The target is the lipopolysaccharide export system protein LptA from Taylorella, possibly a single domain of it.

Target sequence: MKLRFNKFVFATLLFAGIAKGQSLGDLMKSQQNKNEEEPKTTILSDSLQYNNNTKATVFSGNVILQRGSMKLLADELRVSEKPDGTQTGTAIVNGDRKVELYNERLDLYELLKGTSKTAIYDGKTERVFLRGDAVITRSICGTVVDSIRGEEIIFDNAKSTYRANRSKTDRVRSVLQPRSKEDKAVEECRKKYNSKPMPSTLNIKDDSN

Starting binder, a 64-residue miniprotein: MAEKITIIVRFQSEKELRRLIRLARKIPSAQIATFPDRPVKITITRKEFFEDMEAYGEELERES

Backbone model:
């Protein structure tokens, strides 16, 4: 406990050092600069609850999760650990809203956007399951080059691949552009950024201050 | 040392602030930063997050 009190004092010193910006947005930017360090997960929400029946931590209200190049938006995020030690996460939305998942590969000028009614992370397989009218759109330099839709899309994080499964009533639909369109888009951003990575579009902004 | 999780909870009442502070004080690895009229920030290791929320999460839900 005394170490935590000392760390709380250090947080106050960081506040003094942050006084120029005076926002959690500046802290979020510094977290992004930690790409050279251990991975870090940031979860922003309006409330934090614990459900003893499901043994899950529940983040509710304007939920934003960011981890490395990935960002997720939802109305609620439930996180738990199964008895076998497998960690799981479930993101859901209310009404007609959609879970939004973004992933960037900045050196490839790539933005991946996924939407669905539910997103489920399985820590055992390291797969993300987008369920309920799931759509993934891949853009290069702002140009859409691929789109896939299905009832479920499974993203395999280890292989950087994704596939869609049909519903009982609707088939999987994919739209692939010619490779030349992707190549032109890559070359456009190579010229624009002098062959350097593009800047991120996914930084968490702390609008509360 | 293990991966860290940063939890940021927006715009709390005084009751919710006290509740979050009580939780953070019970979790040995948790670091908490609070400021007037600002979100509560809690930083904790990933491993301890799951272990300690299971151990202390019910107390989080009790009325203060």
């Amino acid at each position: 406990m005394k170490l935590r009190f000392n760390k709380f004092v250090f947080a106050t010193l960081l506040f003094a050092g942050i006084a120029k910006g005076q926002s959690l947005g500046d802290l979020m930017k510094s977290q992004q600069n930690k790409n050279e360090e251990e991975p870090k997960t940031t979860i922003l929400s309006d409330s934090l609850q614990y459900n003893n029946n499901t043994k899950a931590t529940v983040f509710s209200g304007n939920v934003i999760l960011q981890r490395g190049s990935m960002k997720l938006l939802a109305d609620e995020l439930r996180v738990s650990e199964k008895p076998d030690g497998t960690q799981t996460g479930t993101a859901i939305v209310n009404g007609d809203r959609k879970v939004e998942l973004y992933n960037e590969r900045l050196d490839l000028y790539e933005l991946l956007k996924g939407t669905s009614k539910t997103a489920i992370y399985d820590g055992k397989t390291e797969r993300v399951f987008l369920r309920g009218d799931a759509v993934i759109t891949r853009s290069i330099c702002g140009t859409v080059v691929d789109s896939i839709r299905g009832e479920e899309i499974i993203f395999d994080n280890a292989k950087s691949t994704y596939r869609a499964n049909r519903s009982k009533t609707d088939r999987v639909r994919s739209v692939l552009q010619p490779r030349s369109k992707e190549d032109k888009a890559v070359e456009e951003c190579r010229k624009k950024y002098n062959s350097k990575p593009m800047p991120s579009t996914l930084n968490i902004k702390d609008d509360s201050n | 040392m293990a991966e860290k999780i940063t939890i940021i909870v927006r715009f709390q009442s005084e009751k919710e602030l006290r509740r979050l502070i009580r939780l953070a004080r019970k979790i040995p690895s948790a670091q908490i930063a609070t400021f007037p009229d600002r979100p509560v920030k809690i930083t904790i290791t990933r491993k301890e997050f799951f272990e300690d929320m299971e151990a202390y999460g019910e107390e989080l839900e009790r009325e203060s």

Every structure, gain, loss and neutral result described here was computed, and none was measured in a laboratory.

The first step was K4M, in the binder's first strand. Lys4 paired with the target's Thr41 through hydrogen bonds between the two backbones. The variant was predicted to bind worse than the starting design, which therefore stayed as the reference. The model gave no reliable placement for Met4, so its contacts cannot be read. Methionine can in principle form the same backbone pairing, so the contacts do not explain the loss; the missing positive charge is one possible factor.

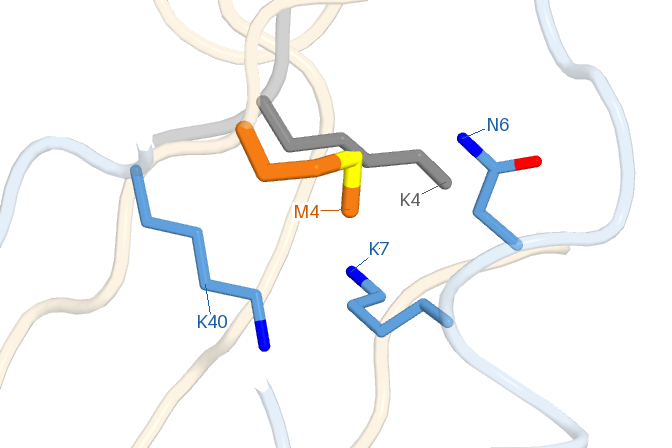
K4M in close-up, with the old side chain in gray, the new one in orange and target residues Asn6, Lys7 and Lys40 in blue. Each close-up shows one of several predicted models, with close polar atoms joined by dashes; only those that persist from model to model count as bonds in the text.

Next came R10T, near the end of the same strand. Arg10 lay against the target's Leu44 and Ser45, shared backbone hydrogen bonds with Ser45, and formed a salt bridge with Asp46. The predicted effect was strongly negative, and the starting design remained the reference. Thr10 could not be placed with confidence. The likely reason is charge: threonine is neutral and cannot replace the salt bridge to Asp46.

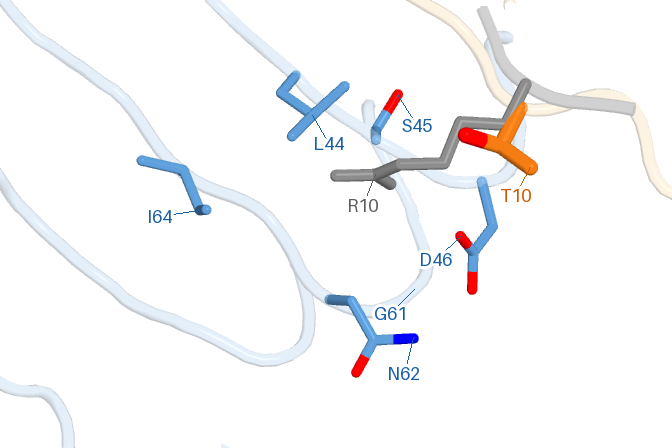
R10T in close-up, with target residues including Leu44, Ser45 and Asp46.

The third step, D52L, changed a residue in the binder's second helix. Asp52 had no steady contact with the target. The variant was predicted to bind much better, and it became the new reference. Leu52 did not touch the target either, but the binder settled into a somewhat different pose. Glu3 gained a hydrogen bond to the target's Gln87, Val9 reached Leu48, and the Arg46 side chain bonded to the backbone of Gly85. In exchange, Arg10 no longer lay against Leu44, and Arg19 and Leu20 lost their contacts with Leu48. Since residue 52 makes no contact itself, the benefit was probably indirect, perhaps through the binder's own packing once a charge had given way to a greasy side chain.

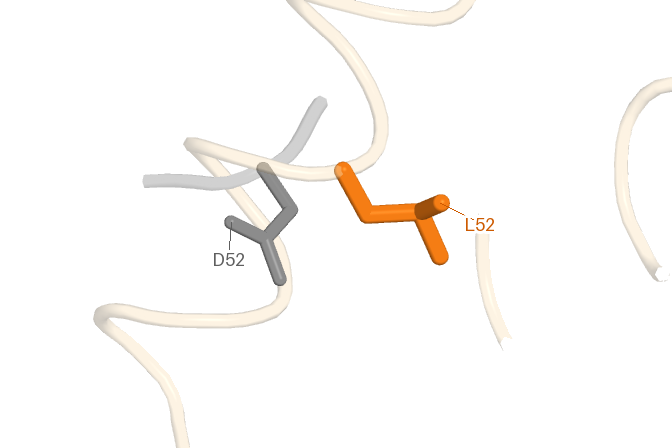
D52L in close-up, where no target residue is near enough to be drawn.

F11L followed, in the loop after the first strand. Phe11 had only a light touch on the target's Asp46 and Leu48. The variant was predicted to bind about as well as the reference, which was kept. Leu11 had no steady contact, and the pose shifted, with Glu3 losing its bond to Gln87 and Val9 its contact with Ser47. A side chain that contributed so little contact was probably easy to replace.

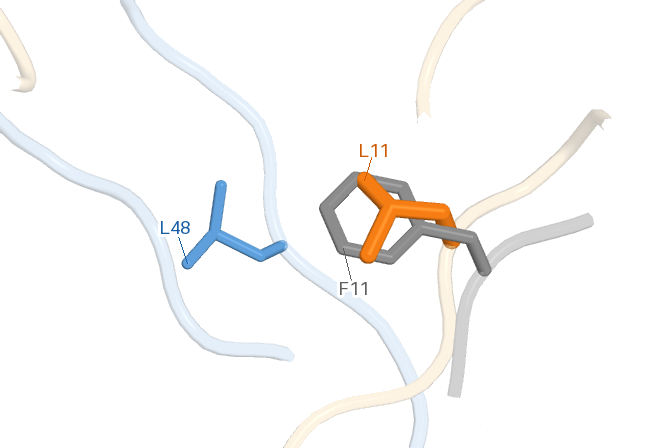
F11L in close-up, with the old binder laid onto the new pose and the target's Leu48 drawn.

The next step was G57L, toward the end of the second helix. Gly57 has no side chain, and its backbone made a hydrogen bond to the target's Asn52. The substitution was predicted to bind far worse, leaving the reference unchanged. No trustworthy position emerged for Leu57. Size is the plausible cause, as there may be little room for a side chain where glycine sat.

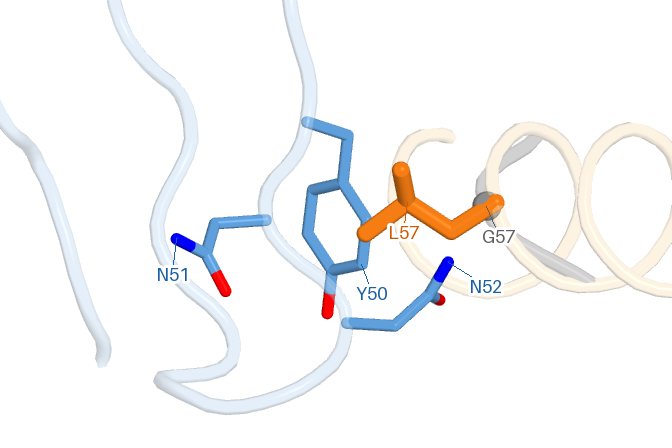
G57L in close-up, with the variant laid onto the earlier design's pose beside target residues Tyr50, Asn51 and Asn52.

The same glycine, with the same backbone bond to Asn52, was then replaced by an aromatic residue in G57F. Again the predicted effect was heavily negative, and the reference stood. Phe57 also lacked a dependable placement. Leucine and phenylalanine differ in shape and aromaticity but are both bulky, which fits the idea of a crowded site.

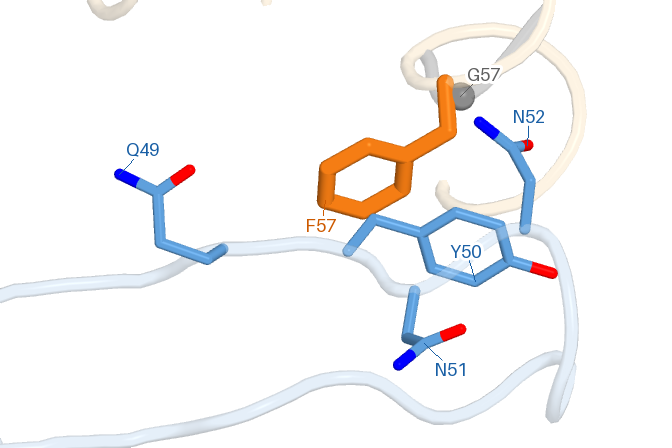
G57F in close-up, with the variant laid onto the earlier design's pose beside target residues Gln49, Tyr50, Asn51 and Asn52.

Three substitutions were then made together: V9A, Q31K and F50P. Val9, in the first strand, lay against the target's Ser47, Leu48 and Phe59. Gln31, in the second strand, had no steady contact. Phe50, in the second helix, covered Val79, Ser80, Glu81 and Gln87. The combination was predicted to bind much worse, and the reference was retained. Ala9 kept only light contact with Ser45, Ser47 and Leu48, Lys31 still touched nothing, and Pro50 reached only Glu81. The backbone of Arg46 gained a hydrogen bond to Gln87, while Glu3 lost its own. The smaller side chains at 9 and 50 probably covered less of the target, though the three effects cannot be separated.

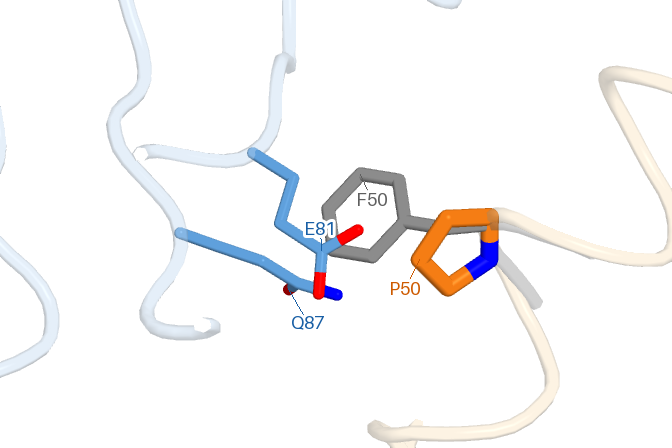
F50P in close-up, with the old binder laid onto the new pose and target residues Glu81 and Gln87 drawn.

Another triple step joined T6Q, V9L and P39K. Thr6, in the first strand, paired through its backbone with the target's Thr41 and Ile43 and lay against Thr42. Val9 touched Ser47, Leu48 and Phe59, and Pro39, in the third strand, had no steady contact. This set was predicted to bind better and became the new reference. Gln6 kept the backbone pairing, added a hydrogen bond to Thr42 and extended over Lys40. Leu9 rested on Ser45, Leu48 and Phe59, and Lys39 came loosely near Asp207. Elsewhere, Glu3 bonded to Thr41, and Leu20 and Tyr56 met Leu48, while Arg46 lost its contact with Gln87 and Gly57 its bond to Asn52. Glutamine's longer, polar side chain may have helped, but this step alone cannot assign the credit.

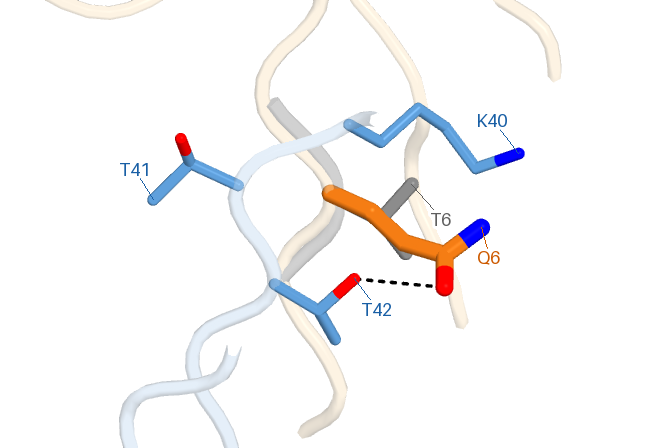
T6Q in close-up, with target residues Lys40, Thr41 and Thr42.

From this reference, K4A, R10W and K39R were tried together. Lys4 now lay against the target's Lys40 as well as pairing with Thr41, Arg10 held its backbone bonds to Ser45 and its salt bridge to Asp46, and Lys39 hovered near Asp207. The predicted effect was strongly negative, so the reference did not change. Ala4 preserved both of its predecessor's contacts, and Arg39 stayed loosely near Asp207 and Asn209. Trp10 kept the backbone bonds but not the salt bridge, and Leu20 came away from Leu48. The lost charge pairing at Asp46 is the clearest likely contributor, although the substitutions were not tested apart.

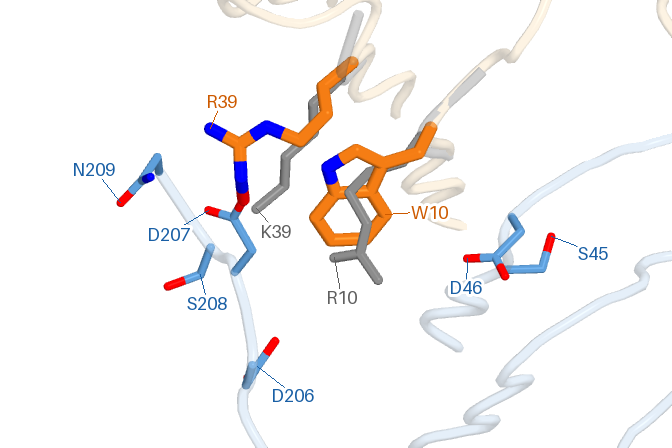
R10W and K39R in close-up, with target residues including Ser45, Asp46, Asp207 and Asn209.

E54L came next, in the second helix. Glu54 made only slight contact with the target's Tyr50 and Lys55. The variant was predicted to bind far worse, and the reference remained in place. Leu54 actually settled more firmly against Tyr50, but Arg46 lost its packing on Gly85 and Thr86. More contact at one residue did not rescue the design; losing a negative charge close to Lys55 may have mattered.

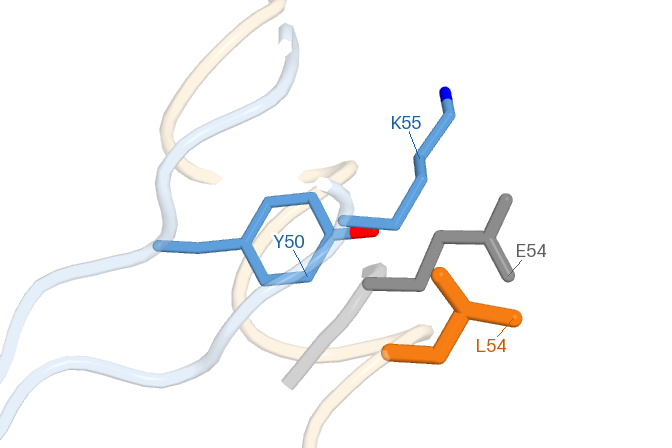
E54L in close-up, with target residues Tyr50 and Lys55.

The same substitution then appeared alongside two others: K4M, I32V and E54L. Lys4 touched Lys40 and paired with Thr41, Ile32 in the second strand had no steady contact, and Glu54 lightly met Tyr50 and Lys55. The trio was predicted to bind worse, so the reference was kept. Met4 retained both contacts of the lysine, Val32 remained away from the target, and Leu54 again packed on Tyr50. The loss of negative charge near Lys55 could again have contributed, but the shares of the three cannot be divided.

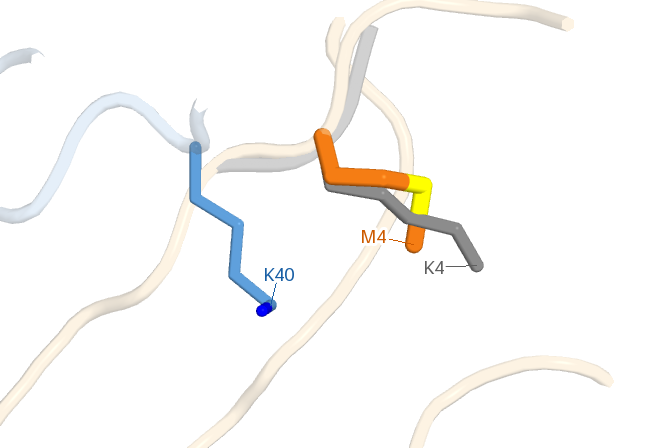
K4M in close-up, with the target's Lys40.

The following step combined E3H, Q6L and I8V at the binder's leading edge. Glu3 bonded to the target's Thr41 and formed a salt bridge with Arg67, despite lying near the like-charged Glu38. Gln6 touched Lys40 and Thr42, with hydrogen bonds to Thr42 and along the backbone to Thr41 and Ile43. Ile8 covered Thr42 and Leu44 while pairing with Ile43 and Ser45. Together the changes were predicted to bind much worse, and the reference held. None of the new residues had a reliable placement. One likely factor is polarity, since leucine's side chain cannot make the hydrogen bond that glutamine made to Thr42.

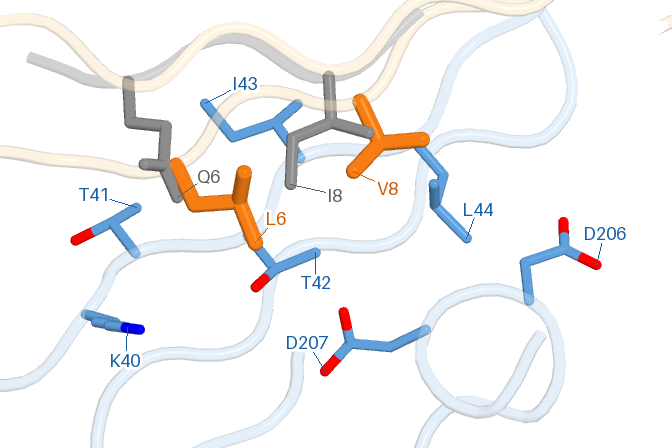
I8V and Q6L in close-up, with target residues including Lys40, Thr42, Ile43 and Leu44.

K39R, F49W and G57N were then introduced together. Lys39 was loosely near the target's Asp207, Phe49 in the second helix packed on Thr57 and Phe59, and Gly57 lightly met Tyr50 and Asn52. The predicted effect was severely negative, and the reference was unchanged. No new contacts could be read with confidence. Both Trp49 and Asn57 are larger than the residues they replaced, so crowding is possible, but nothing here shows which change did the harm.

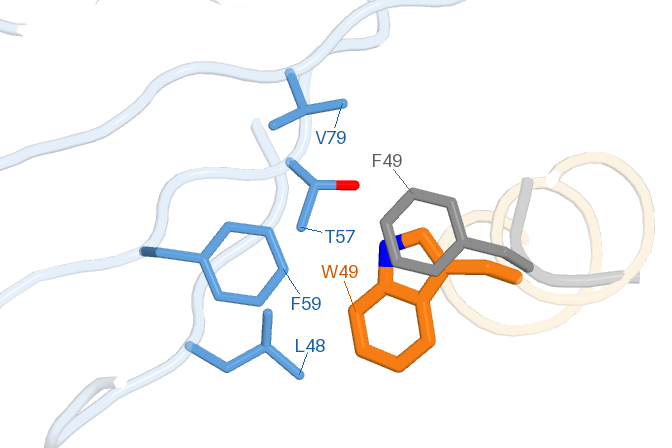
F49W in close-up, with the variant laid onto the earlier design's pose beside target residues Leu48, Thr57, Phe59 and Val79.

Q6T returned one first-strand position to its original residue. Gln6 lay over the target's Lys40 and Thr42, bonded to Thr42, and paired with Thr41 and Ile43. The variant was predicted to bind far worse, and the reference stayed. Thr6 kept the backbone pairing and its contact with Thr42, but lost Lys40 and the extra hydrogen bond. Glu3 also lost its bond to Thr41, Ile8 its contact with Thr42, and Arg46 its contact with Gly85, while the backbone of Gly57 regained a bond to Asn52. Made alone, this change shows that glutamine mattered in this design, probably through its longer reach and added hydrogen bond.

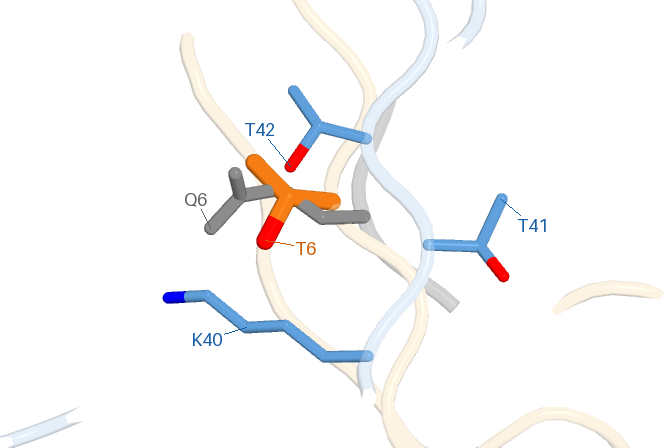
Q6T in close-up, with target residues Lys40, Thr41 and Thr42.

I32V, in the second strand, was next tried by itself. Ile32 had no steady contact with the target. The substitution was predicted to bind much worse, and the reference was kept. Val32 also touched nothing. Lys39 gained a hydrogen bond to the backbone of Asp207 and the backbone of Gly57 one to Asn52, while Leu20 lost Leu48. These contacts do not account for so large a drop. Valine's smaller size may have loosened the binder's own packing, but that is uncertain, as the earlier trio containing this change was predicted to lose less.

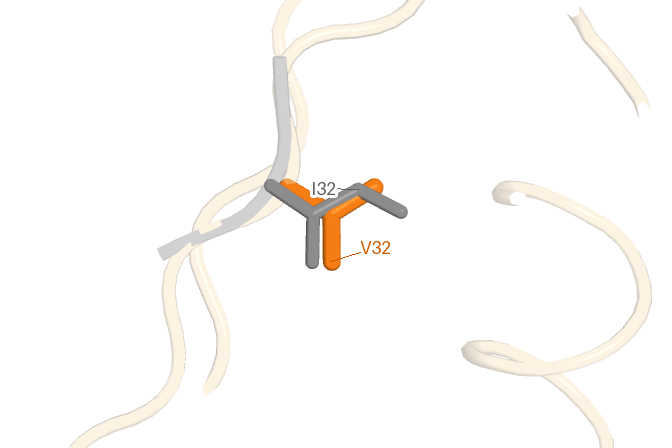
I32V in close-up, where no target residue is near enough to be drawn.

The last step joined I7V, T43R and R46Q. Ile7, in the first strand, packed on the target's Phe59. Thr43, in the third strand, had slight contact with Lys40. Arg46, in the second helix, lay against Gly85 and Thr86, its side chain bonded to the backbone of Gly85. The combination was predicted to bind far worse, and the reference was not replaced. Val7 still met Phe59, Arg43 packed on Gln32 and Pro39, and Gln46 touched only Gln87. The pose moved: Glu3 and Lys4 lost their bonds to Thr41 and Leu9 its contact with Ser45, while Ile5 gained Thr41. Glutamine is shorter than arginine and uncharged, which may explain the lost hold on Gly85, though the other two changes could also have contributed.

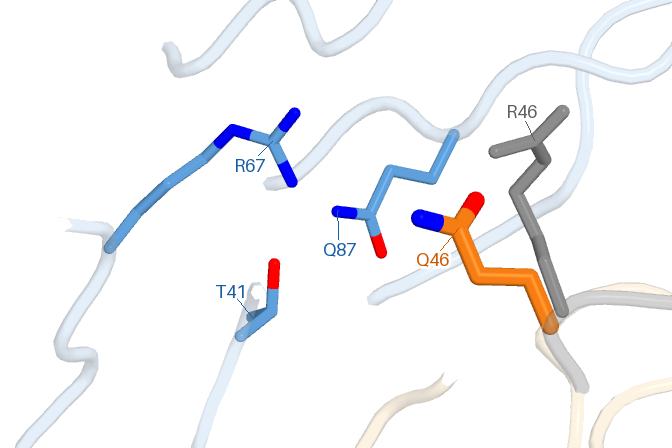
R46Q in close-up, with the old binder laid onto the new pose and target residues Thr41, Arg67 and Gln87 drawn.

The best design overall was therefore the one carrying D52L, T6Q, V9L and P39K, predicted to bind far better than the start.

Final binder sequence: MAEKIQIILRFQSEKELRRLIRLARKIPSAQIATFPDRKVKITITRKEFFELMEAYGEELERES

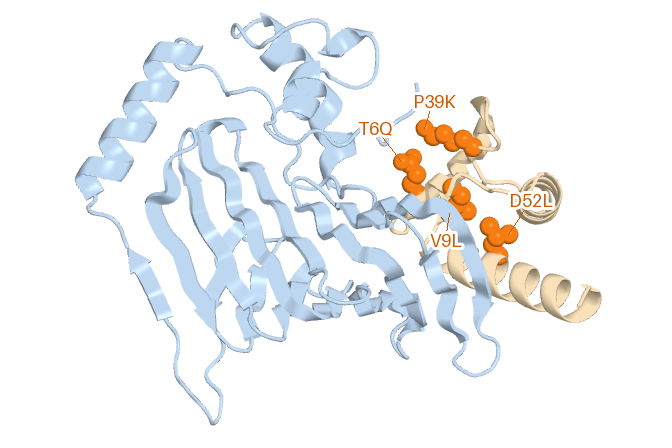
The whole final complex, with the target in pale blue, the binder in pale orange and the side chains that differ from the start as orange spheres.

For this target, the predictions favor a binder whose first strand pairs with the target's backbone from Thr41 to Ser45. Within that strand, position 6 favors glutamine, long and polar enough to reach Lys40 and bond to Thr42; reverting it to threonine was costly. Position 10 favors arginine, whose positive charge meets Asp46. Lysine is the safer choice at position 4, although its contacts do not show why. Glu3 contributes a salt bridge to Arg67, but its replacement was tried only in company.

The second helix supplies much of the remaining surface. Phe49 covers Thr57 and Phe59, and Phe50 covers Val79, Ser80, Glu81 and Gln87, so greasy, aromatic side chains appear suitable there. Leu9, on Leu48 and Phe59, extends the same greasy character from the first strand, though its own benefit was never isolated. Arg46 reaches the backbone of Gly85, and keeping it is the cautious choice. At position 57 the predictions favor glycine and speak against bulk: leucine and phenylalanine each failed alone, and asparagine did so in a group.

Contact with the target is not the whole story. Leucine at 52 was favored and valine at 32 disfavored, though neither touched the target, while leucine at 54 gained contact and was still disfavored. The predictions therefore support keeping Glu54 near Lys55, and keeping Ile32 with some doubt about the size of its effect. Position 11 tolerated a change from phenylalanine to leucine. What to avoid, above all, is giving up the charge at 10, filling the space at 57, or judging a substitution only by the contact it adds.